# Side-chain swaps in a minibinder against FlgN

The target is the FlgN protein from Bythopirellula, or possibly one domain of it.

Target sequence: MVGNRLPKQKSTFVTNLSTDKLADLVAKRHSCLVQLHKLGVRQSEYIATGEISLLLRLLSVKNQLIVALQSIEQQLAPFHDQNPEMRQWDSAEARENCSRQAAECKKLLDQVMGLECENEKKMTQRRDQIAQQLRTSQASASARRAYHAHHTRPQAKPVPLDGDSVSLGFSAHLDLQTGP

Starting minibinder, 73 residues: MSLAKSWKALKEWVIALLAASGGDPSDVEELFKEFEEFVEEFEDEGDPEVVEVVKAIIREIREFLESSHEKSS

Here is the predicted structure of the unmutated complex.
């Protein structure tokens, strides 16, 4: 007769260290990392095309995956205290499949971290490109005003610089719309 | 792994666009609306941390626009 367990089987649930649980967690970790890798590639594409609204949505999905990954890592932590050679696998195939996925997770994590670093730099570069275009545009506008001092000021116009039409599109009107 | 640097970079990119938007705010207004719609859509069901970061970005955009208005007057 199995003893009547108290409602609190906390240690059993928290420290469920079966190889089935280990394999399940490794598979979930692998799935998260595959998705993070795909999002890292797509993030680079959205940065190159300036798709800020899509970047917003993409970063929110990445955040959800990272929270999920952190939960998986917390559940994996007790397995790190085990001797891997003392684990009792249902089959050699189950052990090999889990080992293969774990190795893929290590490779994927390296790739995801590399993409994250690259994408952060690329977004900073877009900021810097816009700042450079602004300095060039302001220098050109000042020169035009000085050159045409006797004419009615033209409204701000796109200059022949990449991104000016997008960047110049929203500053003065928002001041009117949002200024107190 | 943390996305703090990526969220910061997105915010700084948006602020640079605001600073560079010389005389026509229409793209900024559209972007601001899209960020507000994101918050409205996900405030109750989304990750609270993400919602707070996006709200912080919205506040930065609003403050920048108010500051630019004062300067231009």
């Amino acid at each position: 007769m199995v003893g009547n367990r108290l409602p609190k089987q906390k240690s059993t649930f928290v420290t469920n260290l079966s190889t089935d649980k280990l394999a399940d967690l490794v598979a979930k970790r692998h799935s998260c990392l595959v998705q993070l890798h795909k999002l890292g590639v797509r993030q680079s594409e959205y940065i190159a095309t300036g798709e800020i609204s899509l970047l917003l949505r993409l970063l929110s999905v990445k955040n959800q995956l990272i929270v999920a990954l952190q939960s998986i890592e917390q559940q994996l932590a007790p397995f790190h205290d085990q001797n891997p050679e003392m684990r009792q696998w249902d089959s050699a195939e189950a052990r090999e499949n889990c080992s293969r996925q774990a190795a893929e997770c290590k490779k994927l994590l390296d790739q995801v971290m590399g993409l994250e670093c690259e994408n952060e730099k690329k977004m900073t570069q877009r900021r810097d490109q816009i700042a450079q275009q602004l300095r060039t545009s302001q220098a050109s506008a000042s020169a035009r005003r000085a050159y045409h001092a006797h004419h009615t000021r033209p409204q701000a116009k796109p200059v022949p610089l990449d991104g000016d039409s997008v960047s110049l599109g929203f500053s003065a009107h928002l001041d009117l719309q949002t200024g107190p | 792994m943390s996305l703090a640097k990526s969220w910061k970079a997105l915010k700084e990119w948006v602020i640079a666009l605001l600073a560079a938007s010389g005389g026509d705010p229409s793209d900024v207004e559209e972007l601001f609306k899209e960020f507000e719609e994101f918050v409205e859509e996900f405030e109750d069901e989304g990750d609270p941390e993400v919602v707070e970061v996006v709200k912080a970005i919205i506040r930065e955009i609003r403050e920048f626009l108010e500051s630019s208005h004062e300067k231009s007057s």

All structures and binding effects here are computed estimates that experiments would have to confirm.

The binder lies against a helical face of FlgN. Along helix 1, binder W7 and L10 meet target L59, while binder W13 nestles among target I47, G50, I52, L55, M123 and R126. From helix 2, binder L31, F35 and F38 cover target I52, L56 and S60. Binder D47, just before helix 3, hydrogen-bonds to target N63.

Each round makes swaps in the template, the best binder so far, and is judged against it.

## Round 1: S21L

Binder S21, in helix 1, grazes target L168. If S21L is engineered in, the target is predicted to find a much looser partner. The leucine finds no lasting contact, the binder moves, and its L17 leaves target I52. Bulk here may disturb the seating of helix 1.

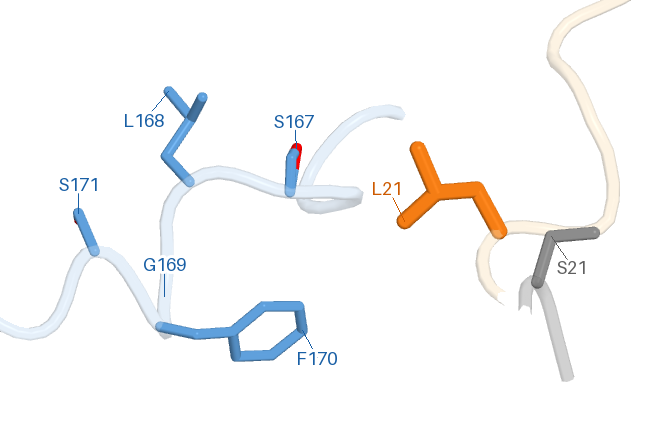
S21L near target L168 and F170, with the old side chain gray, the new one orange and target residues blue. These views use one predicted model apiece and draw its polar contacts as dashes; the discussion ignores those that don't recur across predictions.

## Round 2: A16I

Binder A16, in helix 1, rests against target R127 and I130. Predicted call on A16I: greatly reduces binding. Isoleucine keeps both neighbors, but the binder repositions and its F38 loses target L56. A branched side chain probably needs more room than this spot offers.

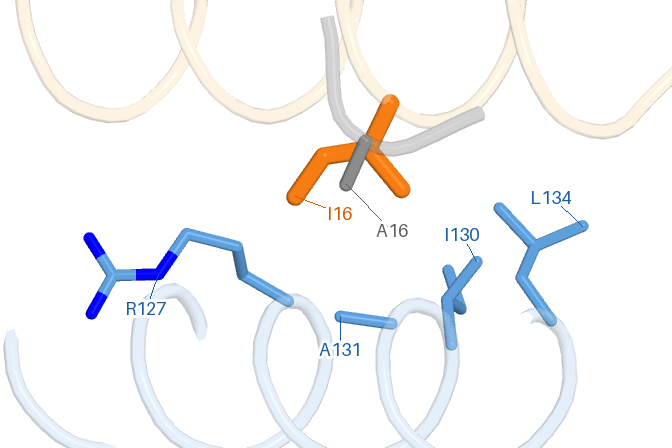
A16I beside target R127, I130, A131 and L134.

## Round 3: F38L

Binder F38, in helix 2, covers target L56 and S60. Computed affinity after F38L: about unchanged. Leucine reaches the same residues from an adjusted position, suggesting that hydrophobic cover matters more than the ring. The template keeps F38.

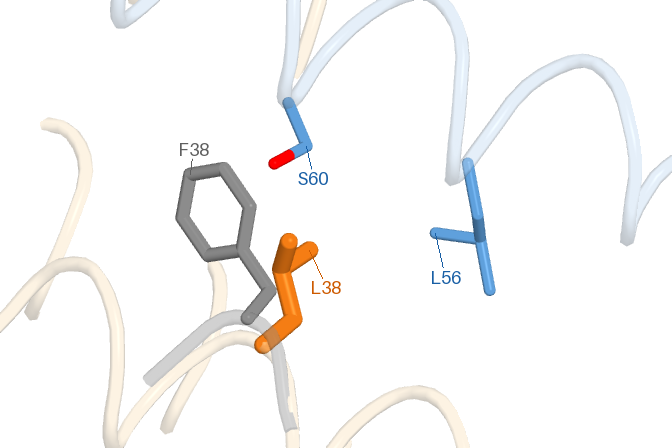
F38L at target L56 and S60, with the old binder overlaid on the new pose.

## Round 4: L17K/E29R

Binder L17, in helix 1, spans target I52 and I130; E29, in helix 2, has no regular partner. The sequence containing L17K/E29R is predicted to bind more loosely. Lysine retains only target I52, and arginine stays unengaged. A charge between hydrophobic side chains is the likely cost, though the swaps are not separated.

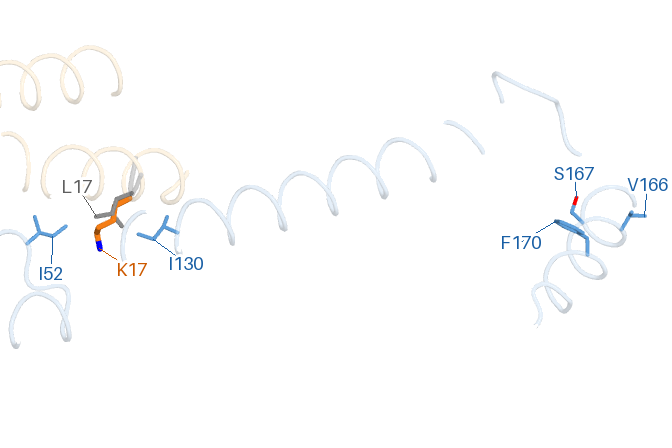
L17K with target I52, I130 and F170.

## Round 5: S6A/L18M

In helix 1, binder S6 hydrogen-bonds to target E116, while L18 makes no consistent contact. Owing to S6A/L18M, the modeled complex weakens sharply. The binder docks differently, with A6 at target L134 and M18 unengaged. Losing the hydroxyl may release a polar anchor, but L18M could contribute.

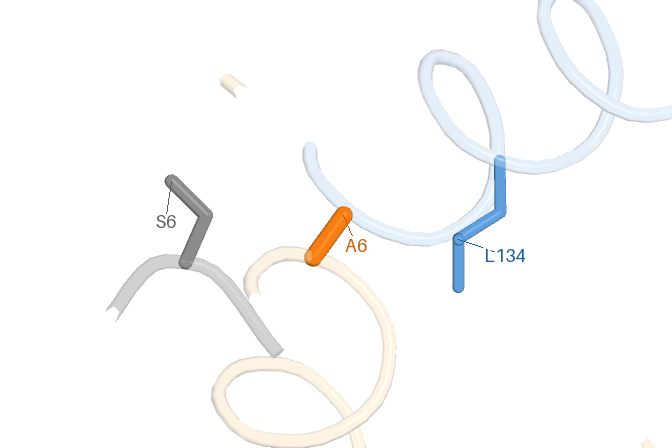
S6A by target L134, with the old binder overlaid on the new pose.

## Round 6: A20M

Binder A20, in helix 1, brushes target I130 and L134. What is modeled here is A20M, and it appears to impair binding. Methionine lies against target I130, Q133 and L134, and the binder shifts. The added contact may come at the expense of fit elsewhere.

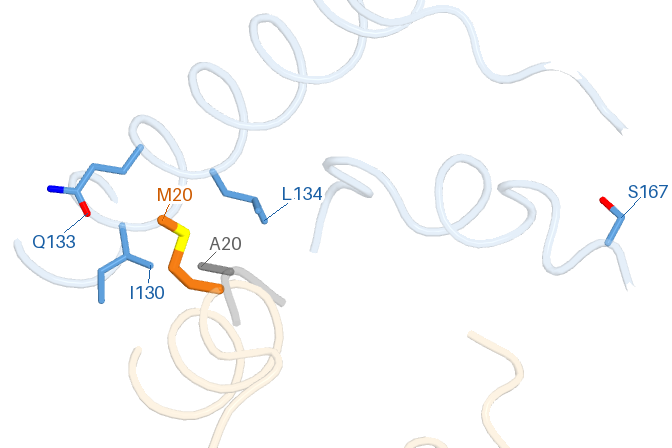
A20M beside target I130, Q133 and L134.

## Round 7: E12F

Binder E12, in helix 1, lies along target R127 and forms a salt bridge with it. With E12F, the target is expected to find a far looser partner. The variant cannot be placed reliably. Phenylalanine has no charge to offer arginine, which plausibly explains the loss.

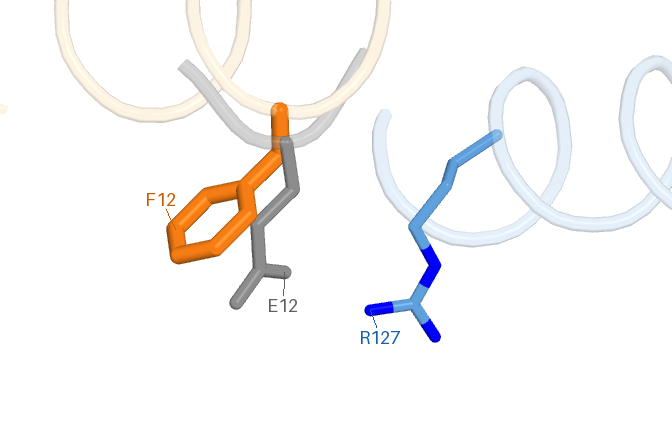
E12F near target R127, with the variant superposed on the earlier pose.

## Round 8: A16N/E49R

Binder A16 sits against target R127 and I130; E49, in helix 3, holds nothing on the target. Predicted call on A16N/E49R: reduces binding. Asparagine hydrogen-bonds to the backbone of target R127 and meets I130, while arginine finds no partner. The binder moves, again suggesting crowding at position 16, although E49R may share the blame.

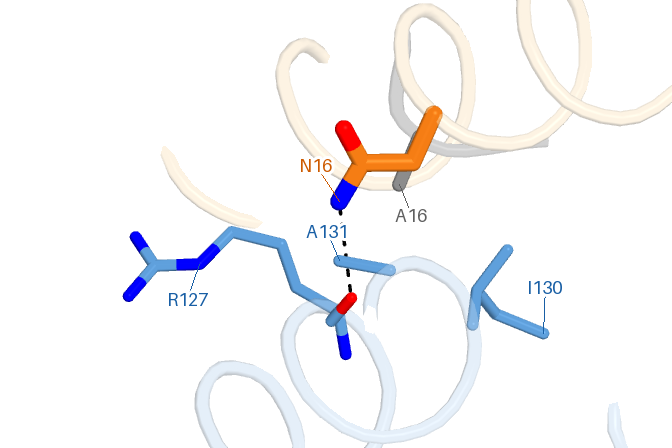
A16N beside target R127, I130 and A131.

## Round 9: A16W

Tryptophan replaces the binder's A16 methyl, which faces target R127 and I130. Predicted affinity after A16W: greatly reduced. No dependable docking emerges. Every larger residue tried here accompanies a loss, suggesting that the helices approach too closely for bulk.

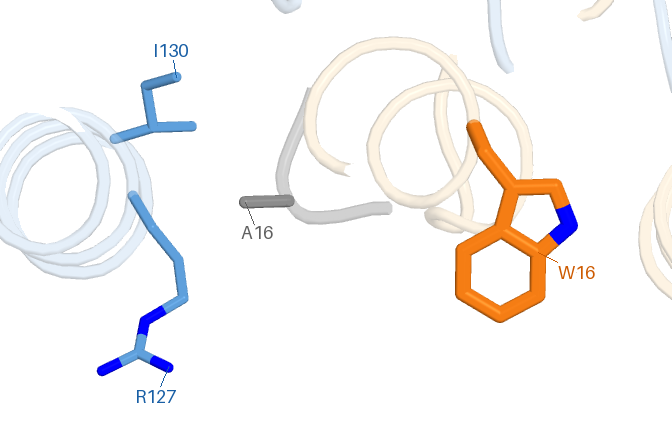
A16W near target R127 and I130, with the variant superposed on the earlier pose.

## Round 10: S6Q

Binder S6 hydrogen-bonds to target E116. The sequence containing S6Q is predicted to bind more tightly. Glutamine hydrogen-bonds to target Q43, K62 and both the side chain and backbone of E116, and touches M123. The binder resettles, bringing its W7 onto target S60. The longer amide, both donor and acceptor, probably reaches polar groups that serine cannot. S6Q enters the template.

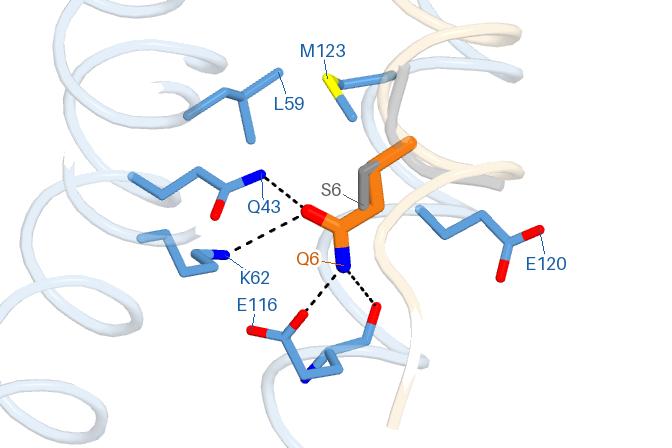
S6Q among target Q43, K62, E116 and M123.

## Round 11: L10R/L17I

Binder L10 leans on target L59, and L17 on target I52 and I130. Owing to L10R/L17I, the predicted complex weakens severely. Its arrangement becomes uncertain. Arginine in a hydrophobic patch is the chief suspect, but altered branching at position 17 may also matter.

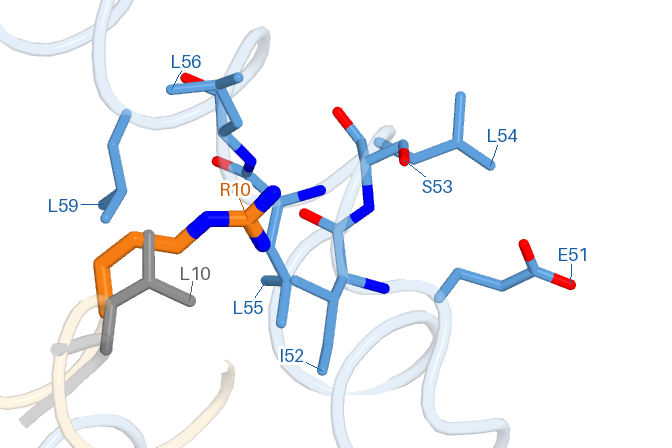
L10R near target I52, L55, L56 and L59, with the variant superposed on the earlier pose.

## Round 12: E12D/W13E

Binder E12 pairs with target R127, and W13 fills the pocket around target I47, I52, L55 and M123. E12D/W13E is modeled here, and it appears to impair binding badly. No trustworthy placement results. Glutamate would leave a largely nonpolar pocket underfilled, and aspartate may fall short of the arginine; either could be responsible.

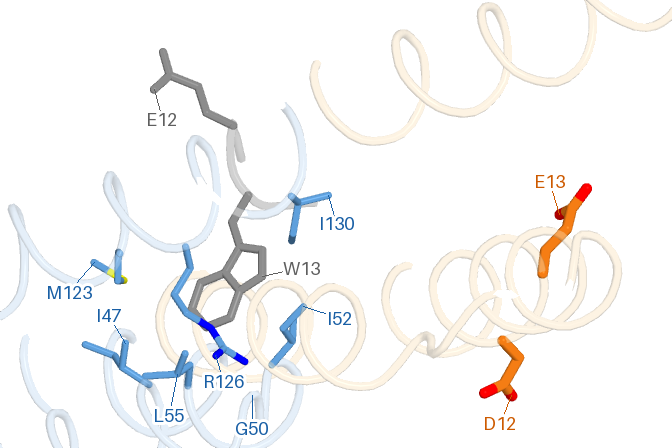
W13E and E12D near target I47, I52, M123 and R126, with the variant superposed on the earlier pose.

## Round 13: A9K/E12G

Binder A9, in helix 1, touches target M123, and E12 pairs with target R127. If A9K/E12G is introduced, the predicted partnership is much looser. The binder's position is unresolved. Glycine removes the salt bridge and tends to loosen helices, while lysine may crowd the methionine; their effects cannot be separated.

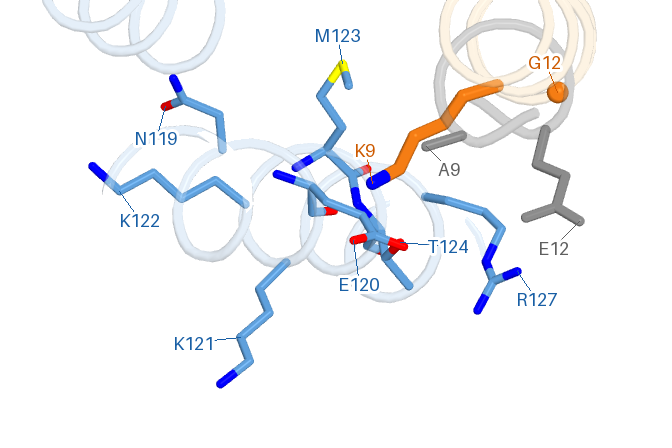
A9K and E12G near target M123 and R127, with the variant superposed on the earlier pose.

## Round 14: S21A/G23D

Neither binder S21 nor G23, in the following loop, engages the target consistently in this template. Predicted call on S21A/G23D: enhances binding. Neither replacement does so either, though binder L10 gains target I52. Alanine may steady the helix without leucine's bulk, or aspartate may organize the loop; neither earns the credit alone. Both enter the template.

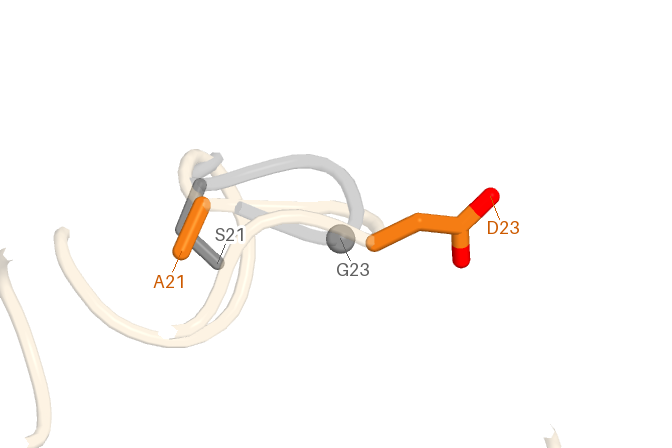
S21A and G23D, with no target residue close enough to draw.

## Round 15: E34A

Binder E34, in helix 2, touches and hydrogen-bonds to target S53. Computed affinity after E34A: essentially unchanged. Alanine only skims target S53, L56 and R57, so the hydrogen bond seems dispensable, perhaps because water can replace it. The template keeps E34.

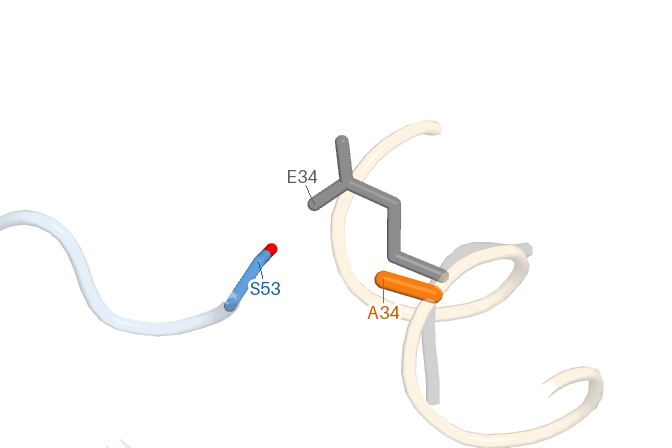
E34A beside target S53.

## Round 16: W13Y

Binder W13 occupies the pocket formed by target I47, G50, I52, L55, M123 and R126. The sequence containing W13Y is predicted to bind far more loosely. Tyrosine hydrogen-bonds to target R126 and the I47 backbone, but binder E12 loses its salt bridge and binder Q6 its bond to target K62. The larger indole probably seats helix 1 better.

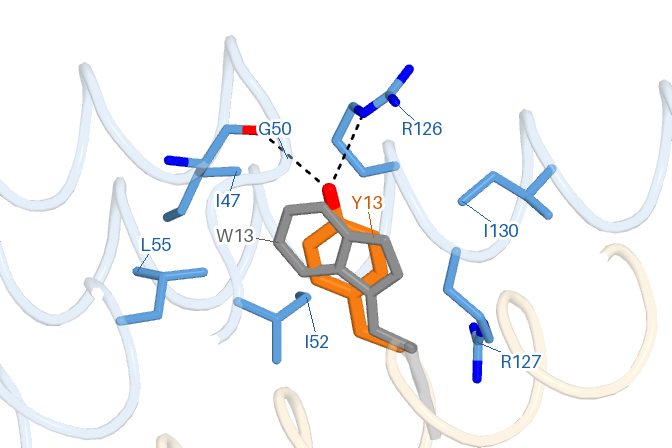
W13Y among target I47, I52, L55, R126 and I130.

## Round 17: V14I

Binder V14, in helix 1, lightly touches target I52. Owing to V14I, the computed complex weakens greatly. Isoleucine presses against target I52 and L56, while binder F35 and W7 lose those respective partners. Despite gains elsewhere, the extra carbon seems to displace useful aromatic contacts.

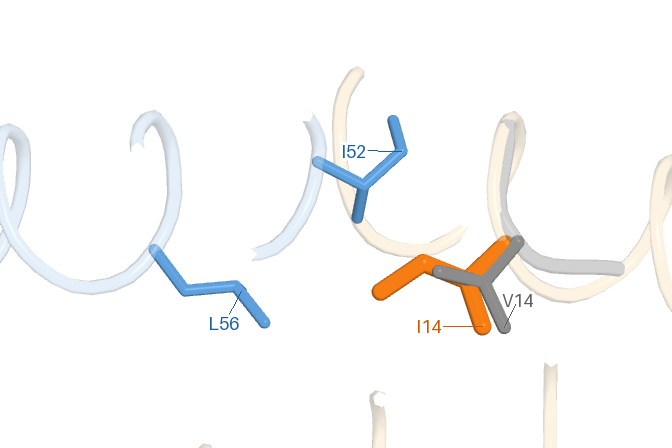
V14I beside target I52 and L56.

## Round 18: D27L

Binder D27, in helix 2, has no persistent target contact. The swap modeled is D27L, and it appears to impair binding. Leucine also stays clear, and binder W7 loses target S60. The contacts do not explain this well. D27 stays.

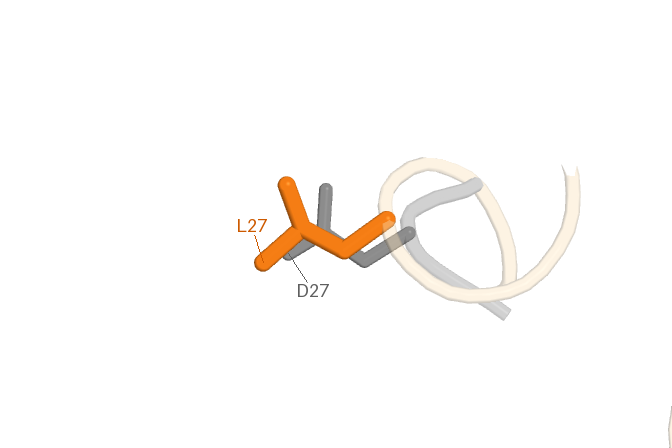
D27L, with no target residue near enough to draw.

## The resulting design

The best design carries S6Q/S21A/G23D. It is predicted to bind far better than the start, with a confidently modeled interface that also includes a salt bridge from binder E41 to target R57.

Final sequence: MSLAKQWKALKEWVIALLAAAGDDPSDVEELFKEFEEFVEEFEDEGDPEVVEVVKAIIREIREFLESSHEKSS

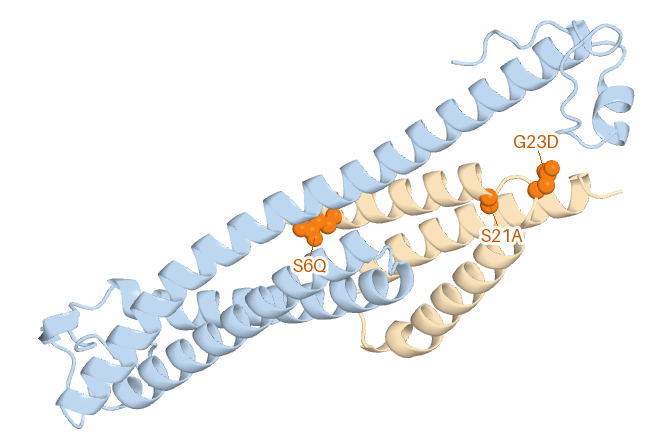
The final complex, with the target pale blue, the binder pale orange and the changed side chains as orange spheres.

## What the target wants

The predictions favor a binder whose helix 1 carries the interface. They favor tryptophan at 13 for the pocket around target I47, L55 and M123, and glutamate at 12 for target R127. Glutamine at 6 suits the polar cluster of target Q43, K62 and E116. Leucines at binder 10 and 17 appear suited to the hydrophobic surface around target I52, although they were only changed in paired swaps.

Helix 2 looks more forgiving, accepting leucine at 38 and alanine at 34. Beyond the direct contacts, the binder's A21/D23 pair is favored.

The predictions argue against enlarging binder positions 14, 16, 20 and 21, against leucine at 27, and probably against charges at 9, 10, 13 and 17. New contacts are no guarantee of improvement when they unsettle the existing fit.